The target is an AMP-binding protein from Micromonospora.

Target sequence: MHQHGIGVWTARRRLKSPDKVALVHGEGDTVTYRQLADAVDRVSAALRQLGVGRGDAVAYLGENSPEFLQVMFAAAQVGAVFVPVNTRLAPPEIGHVLADCGARVLIHDPDLAGAVAVVGPAARPPPRLVARAGGGARPGPAPRARA

Starting binder sequence: GVYWDIPYEDDEIVEIPKVIARNLIIAFPNEGEAIVRVPFEDGSYIRIRAYIDEDGNVVIEIRFIPN

Modelled complex:
């Protein structure tokens, strides 16, 4: 999937419509374009600190949440390729996806740390495993508690 | 059903919503579909619906829904 324009989109929305609602999640919780863009910028900065740049693959394994979009837009912002991982996959299948895309980083829900630890050695180079710990727009496992 | 609302204000009216919907259904196939809406000021919207068909292909459906 090629994302012309997607890497600058959240910044454009913050400039043009910062206080408009960008997304609705959970039980009617809202995120404005300002909030989304600020969260995306924080994730972009973290990806750059991990050495992620143009052409690198950033995989995401976690529940449907604002963080999913934050990582998707942040990957595009740094020129990386976002790889959504099917949450139904068993650990060996996850390992295959990571190896196939050459994931540089796998961002995952914190409660999946055990499952993802067993897939790492199959990938070359092995991805960095990064647990999401409430850095985005919500504390803890909020999407499951809110849904 | 996964639902994300994205106001239309750019030339790329459907491409970003299509990317979002495709990524969502790939990550969360158990939800059955991913829906992204592009609303207009009069209450009408473009609905972008992603689902996985019986052959395992991601299908993107785009419809205009009048107010």
């Amino acid at each position: 999937m090629h994302q012309h324009g997607i890497g600058v989109w959240t910044a454009r929305r913050r400039l043009k419509s910062p206080d408009k609602v960008a997304l609705v999640h959970g039980e009617g919780d809202t995120v404005t374009y300002r909030q989304l863009a600020d969260a995306v910028d924080r994730v972009s900065a973290a990806l750059r600190q991990l050495g992620v740049g143009r052409g690198d693959a950033v995989a995401y394994l976690g529940e449907n949440s604002p963080e999913f979009l934050q990582v998707m837009f942040a990957a595009a912002q740094v020129g990386a390729v976002f790889v959504p991982v099917n949450t139904r996959l068993a650990p060996p299948e996850i390992g295959h996806v990571l190896a196939d895309c050459g994931a540089r980083v796998l961002i995952h829900d914190p409660d999946l740390a055990g499952a993802v630890a067993v897939v790492g050695p199959a990938a070359r180079p092995p991805p960095r495993l990064v647990a999401r710990a409430g850095g985005g727009a919500r504390p803890g496992p909020a999407p499951r508690a809110r849904a | 059903g996964v639902y994300w609302d994205i106001p239309y204000e750019d030339d790329e009216i459907v491409e970003i919503p299509k990317v979002i919907a495709r990524n969502l259904i790939i990550a969360f196939p158990n939800e059955g579909e991913a829906i992204v809406r592009v609303p207009f000021e009069d209450g009408s919207y473009i609905r972008i619906r992603a689902y996985i068909d019986e052959d395992g292909n991601v299908v993107i459906e785009i419809r205009f829904i009048p107010n």

All structures and outcomes here are computed predictions, not laboratory measurements.

## Round 1: positions 10, 27 and 31

The Asp10→Ser, Ala27→Arg and Glu31→Asp variant is compared with the parent, the best design so far, which is initially the starting binder. Its predicted binding is far worse. In the parent, Asp10 forms salt bridges with target Arg12 and Arg13, Ala27 rests against target Phe68, and Glu31 has no lasting contact. The variant has no reliable bound structure. Lost charge pairing or crowding by arginine could be responsible, but these effects cannot be separated.

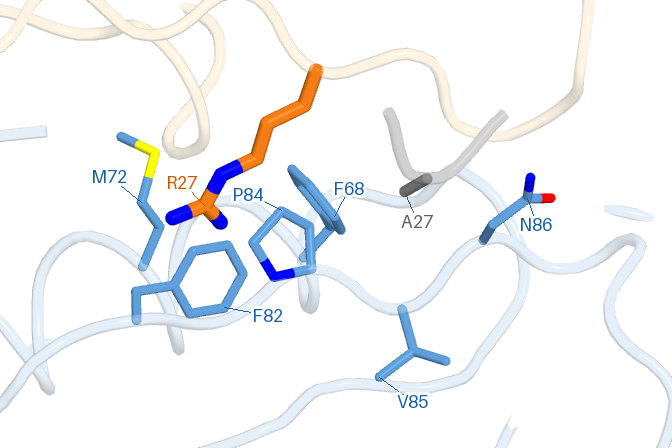
Ala27→Arg, with the old side chain in gray, the new one in orange, and target residues including Phe68, Met72 and Pro84 in blue. In every panel, a dashed line is a polar contact in that particular model; only those that persist from model to model count as bonds in the text.

## Round 2: position 27

Ala27→Asn on the binder: predicted binding is sharply down against the parent. Ala27, at the end of the first helix, touches target Phe68 while its backbone hydrogen-bonds to target Thr87. With asparagine, no dependable pose emerges. A backbone this close to the target probably leaves little room for a larger, polar side chain.

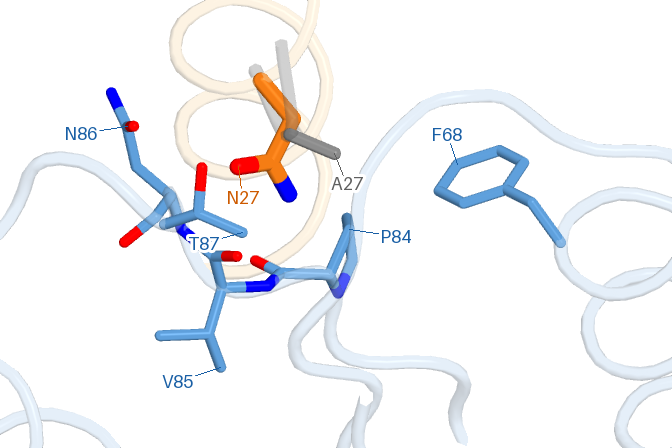
Ala27→Asn with target Phe68, Pro84 and Thr87.

## Round 3: position 27

The prediction for Ala27→His is a large loss of binding. An imidazole ring replaces the methyl group beside target Phe68, and the binder's placement becomes uncertain. Aromatic rings can stack, but they need space that this site seems to lack.

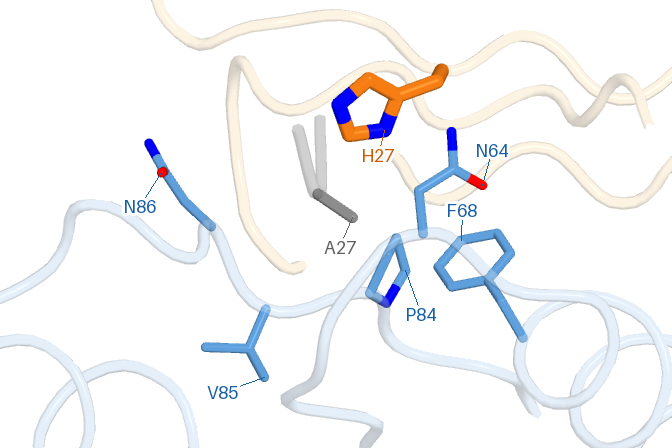
Ala27→His with target Asn64, Phe68 and Pro84.

## Round 4: position 20

The Ile20→Phe variant is predicted to bind far worse than the parent. Ile20 extends from the first helix to target Leu69 and Met72, and the variant has no convincing pose. Phenylalanine is also hydrophobic, so the likely problem is the size and shape of its rigid ring.

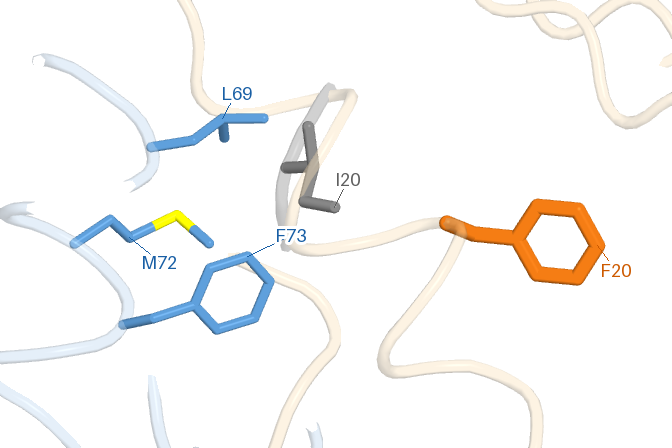
Ile20→Phe with target Leu69, Met72 and Phe73.

## Round 5: positions 24, 27 and 31

Leu24→Ile, Ala27→Ile and Glu31→Asp on the binder: computed binding falls steeply. Leu24 and Ala27 both meet target Phe68 in the parent, while Glu31 has no regular partner. The variant cannot be placed reliably. Isoleucine branches next to the backbone and may fit poorly around that ring, although no single mutation can be blamed.

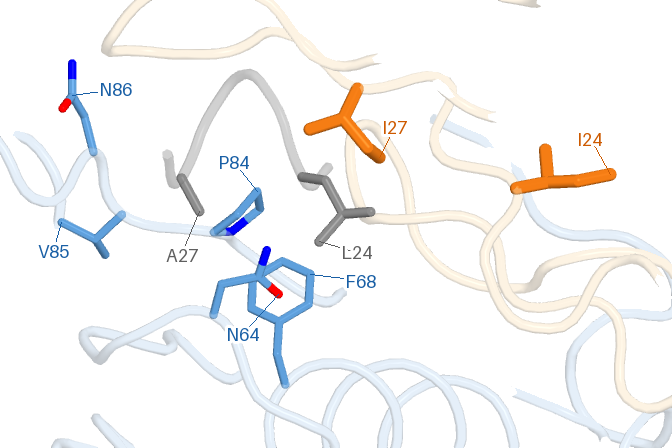
Ala27→Ile and Leu24→Ile with target Asn64, Phe68 and Pro84.

## Round 6: position 29

For Pro29→Asp, the expected result is a large loss of binding. Pro29 lies in the loop after the first helix, against target Asn86. Aspartate leaves the complex poorly defined, perhaps because it frees a backbone that proline restrains and puts a charge where a nonpolar ring sits.

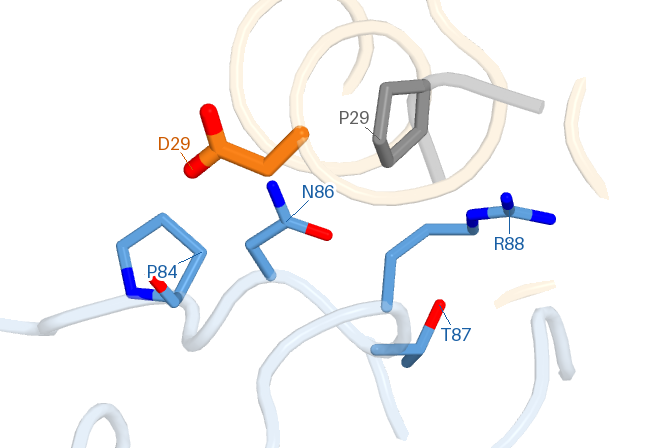
Pro29→Asp with target Asn86, Thr87 and Arg88.

## Round 7: position 4

The Trp4→Met variant is predicted to bind better, and it becomes the parent. Trp4, on the first strand, lies against target Leu23, Ser65 and Leu69, whereas Met4 keeps no consistent contact. Elsewhere, binder Ile20 trades target Leu69 for Phe73, Ile16 loses target Phe73, and Val19 loses target Met1. These changes are mostly losses and do not explain the improvement.

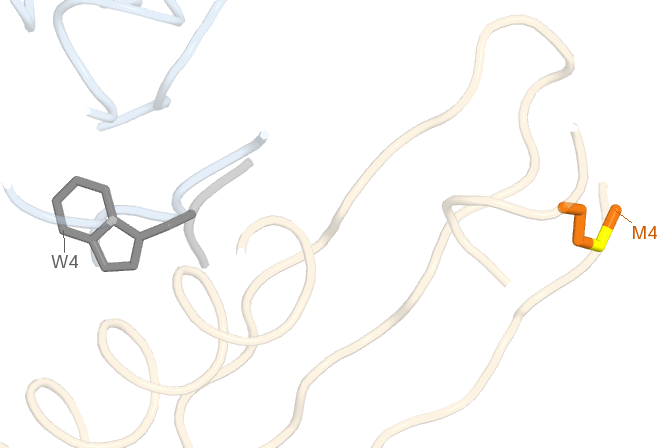
Trp4→Met, with no target residue near enough to draw.

## Round 8: positions 27, 28 and 36

Ala27→Pro, Phe28→Tyr and Val36→Glu on the binder: predicted binding is far below the parent's. Ala27 adjoins target Phe68 and Thr87, and Phe28 nestles between those residues and the target's Gly62 to Asn64 loop. Val36 has no stable contact. The variant's pose is unresolved. Proline may distort the helix end, or tyrosine's hydroxyl may crowd the target loop, but neither is tested alone.

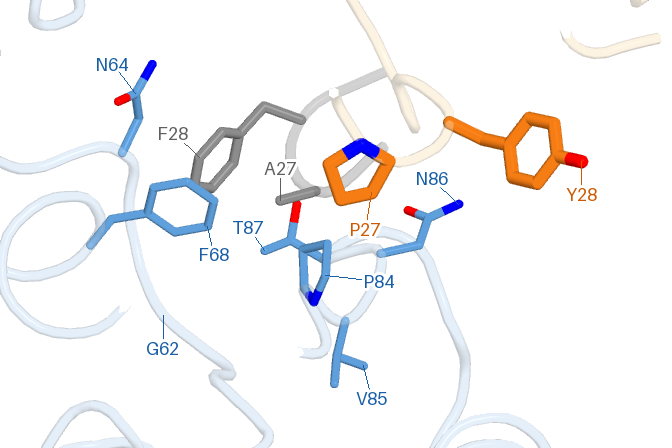
Phe28→Tyr and Ala27→Pro with target Gly62, Asn64, Phe68 and Thr87.

## Round 9: positions 23, 31 and 35

The prediction for Asn23→Ser, Glu31→Leu and Ile35→Phe is a large loss of binding. From the first helix, Asn23 reaches target Phe68, Met72, Phe82 and Pro84, but the shorter serine keeps only Phe68. Leu31 loses the hydrogen bond that Glu31 makes to target Asn64 in this parent. Neither residue at position 35 engages the target consistently. Both the lost packing and the lost bond may contribute.

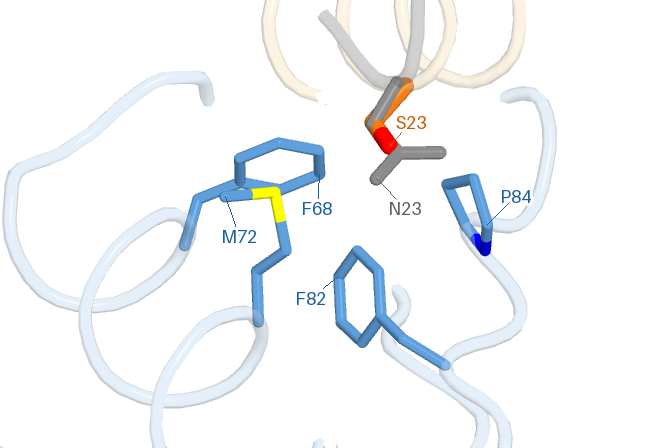
Asn23→Ser with target Phe68, Met72, Phe82 and Pro84.

## Round 10: position 23

The Asn23→Ala variant is modelled as binding far worse than the parent. Of asparagine's partners, alanine retains only target Met72, and the binder shifts. New contacts form, including Ile20 with target Trp9, but Leu24, Ile26 and Phe28 lose target Phe68, Pro84 and Glu63, respectively. Asparagine appears to fill a space that helps seat the whole helix.

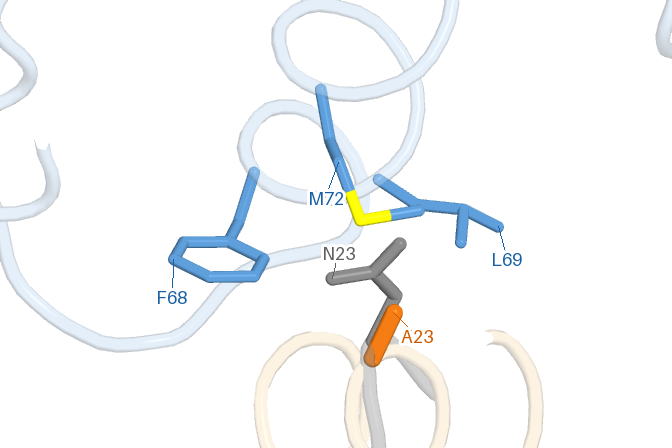
Asn23→Ala with target Phe68, Leu69 and Met72.

## Round 11: position 36

Val36→Trp on the binder: expected binding drops sharply. Val36, on the second strand, has no persistent target contact, and the variant gives no trustworthy pose. Contacts do not explain this result, though such a large ring might disturb the binder's own fold.

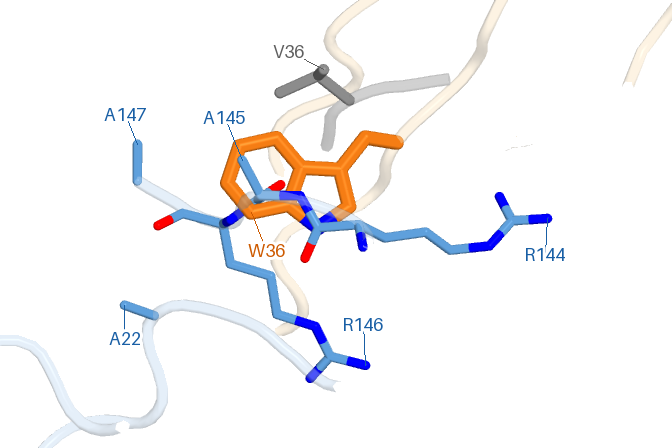
Val36→Trp with target Ala22 and Arg144 to Ala147.

## Round 12: positions 24, 28 and 31

For Leu24→Val, Phe28→Gln and Glu31→Tyr, the computed outcome is a large loss of binding. In the parent, Leu24 and Phe28 both touch target Phe68, and Glu31 hydrogen-bonds to target Asn64. The variant has no clear binding mode. It shortens one hydrophobic side chain, makes another polar and removes a carboxylate, any of which could matter.

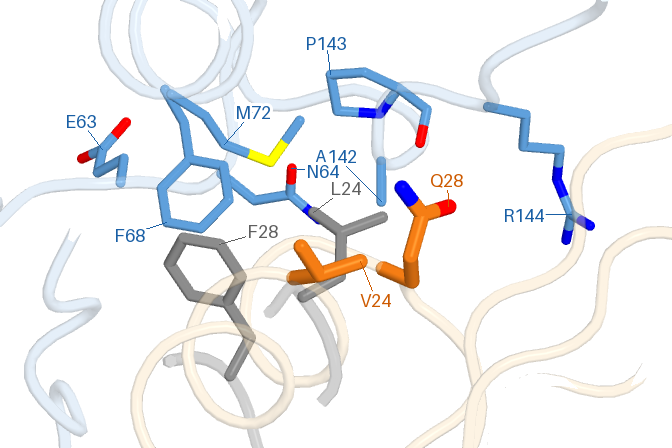
Phe28→Gln and Leu24→Val with target Glu63, Asn64, Phe68 and Met72.

## Round 13: position 24

The Leu24→Val variant is predicted to bind far worse, so this mutation is damaging even alone. Leucine's contact with target Phe68 gives way to an uncertain pose. Valine is shorter and less suited to a helix, and may fail to reach the ring.

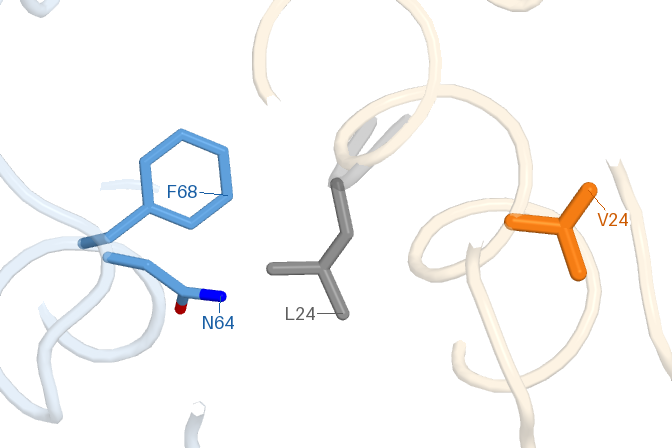
Leu24→Val with target Asn64 and Phe68.

## Round 14: position 27

Ala27→Ser on the binder: modelled binding is sharply down. Serine adds only a hydroxyl beside target Phe68 and Thr87, yet the binder can no longer be placed with confidence. Together with the asparagine and histidine results, this suggests a site that tolerates little added bulk or polarity.

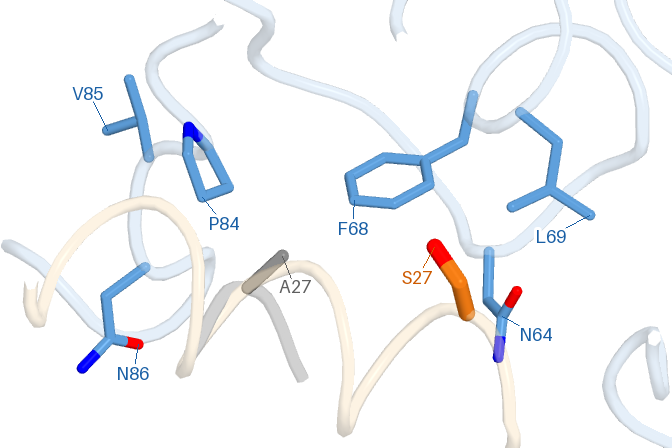
Ala27→Ser with target Asn64, Phe68 and Pro84.

## Round 15: position 23

The prediction for Asn23→Arg is a large loss of binding. Asparagine fits among the nonpolar target residues Phe68, Met72, Phe82 and Pro84, whereas arginine yields no credible pose. Its length and charge probably suit that pocket poorly. Since alanine also fares badly, the site seems to need an intermediate size.

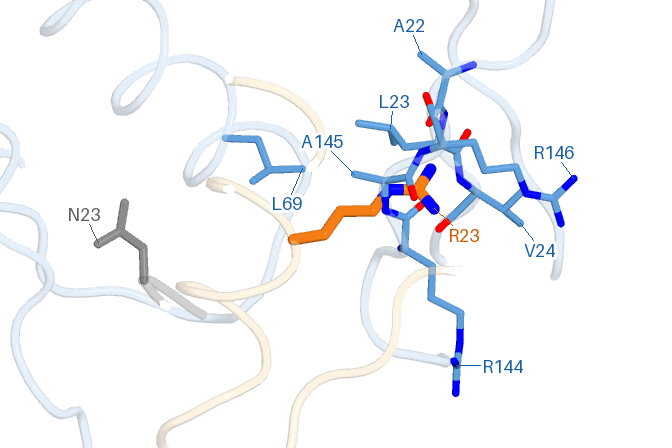
Asn23→Arg with target Leu23, Val24, Leu69 and Arg144.

## Round 16: position 20

The Ile20→Met variant is expected to bind far worse than the parent. Ile20 now leans on target Phe73, and methionine leaves the binder's position in doubt. Both flexible methionine and rigid phenylalanine do poorly here, suggesting that isoleucine's compact, branched shape matters beyond its hydrophobicity.

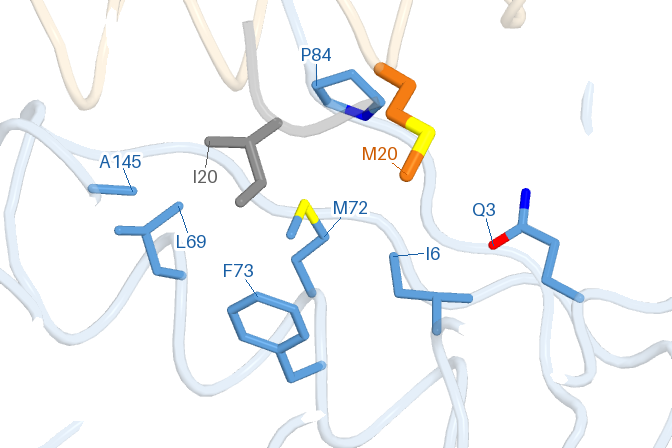
Ile20→Met with target Ile6, Leu69, Met72 and Phe73.

## Round 17: positions 3, 9 and 13

Tyr3→Arg, Glu9→Ser and Ile13→Asp on the binder: predicted binding is up, and all three join Met4 in the new parent. None of the replaced residues holds a steady target contact in the outgoing parent. Arg3, on the first strand, now makes a backbone-to-backbone hydrogen bond with target Val24. In the following loop, Ser9 grazes target Arg13 and Lys16, while Asp13 finds no regular partner.

The backbone of binder Pro7 also gains a hydrogen bond to target Arg13, and Glu31 packs against target Asn64, though Val19 loses target Ile6. Better seating of the strand and loop may explain the gain, but no one mutation can take the credit.

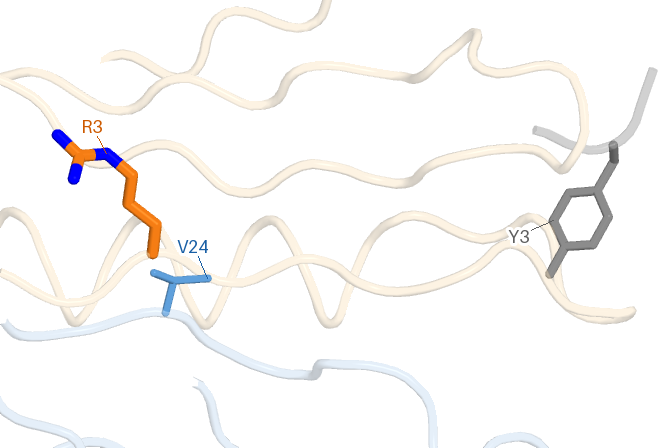
Tyr3→Arg with target Val24.

## Round 18: position 4

For Met4→Trp, the computed outcome is a gain in binding, and this variant becomes the parent. Met4 has come to rest on target Trp9 and Phe73. With tryptophan the pose shifts, and the residue lies against target Leu23 to His25, Asn64 to Pro66, and Leu69, with a hydrogen bond to Asn64. The backbone bond to target Val24 passes from binder Arg3 to Asp5. Binder Ile6 gains target Leu23, while Val2 leaves target Ser65 and Pro66.

The broad indole ring plausibly covers this surface better than methionine. This mutation reverses round 7, yet both steps are predicted gains, so the preferred residue here appears to depend on the rest of the sequence.

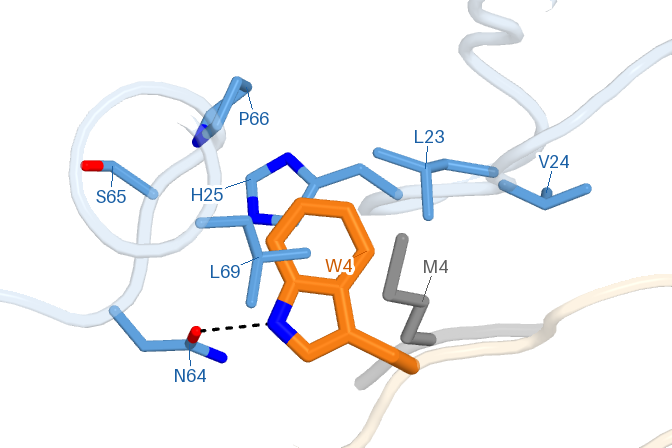
Met4→Trp with target Leu23, His25, Asn64, Pro66 and Leu69.

## Round 19: position 22

The Arg22→Phe variant is predicted to bind about as well as the parent, which is kept. Neither side chain at this helix position engages the target steadily, which probably explains the tolerance. Binder Val19 gains a contact with target Met72, without evident benefit.

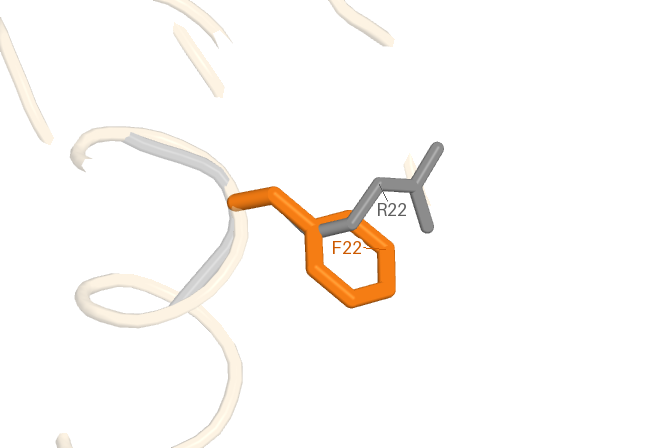
Arg22→Phe, with no target residue near enough to draw.

## The final design and what the target favors

The best design is the round 18 variant: GVRWDIPYSDDEDVEIPKVIARNLIIAFPNEGEAIVRVPFEDGSYIRIRAYIDEDGNVVIEIRFIPN

It carries Tyr3→Arg, Glu9→Ser and Ile13→Asp, with the original Trp4 restored. It is predicted to bind far better than the starting binder, and its interface is modelled with confidence.

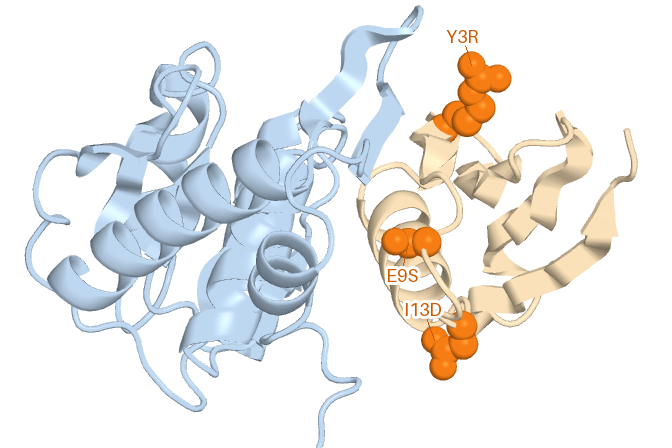
The final complex, with the target in pale blue, the binder in pale orange, and side chains that differ from the start as orange spheres.

The predictions favor a helix closely fitted to the target's hydrophobic surface. Binder Ile16 covers target Ile6, Trp9 and Phe73, and a branched Ile20 meets target Leu69 and Met72. Around target Phe68, the preferred binder residues are a medium-sized, neutral Asn23, a leucine at 24 and a small, nonpolar Ala27. Just beyond the helix, Pro29 rests on target Asn86, and Phe28 supplies an aromatic ring, although its replacements are tested only in combination.

The predicted gains come from the first strand and its following loop. In the final sequence, the favored arrangement has a large aromatic Trp4, a backbone hydrogen bond from Asp5 to target Val24, and polar partners for target Arg13: a hydrogen bond from Ser9 and a salt bridge from Glu12.

The predictions argue against enlarging binder Ala27, shortening Leu24, replacing Asn23 with something much smaller or long and charged, and exchanging Ile20 for phenylalanine or methionine. They also disfavor aspartate at 29 and tryptophan at 36, even though the original Val36 makes no lasting contact with the target.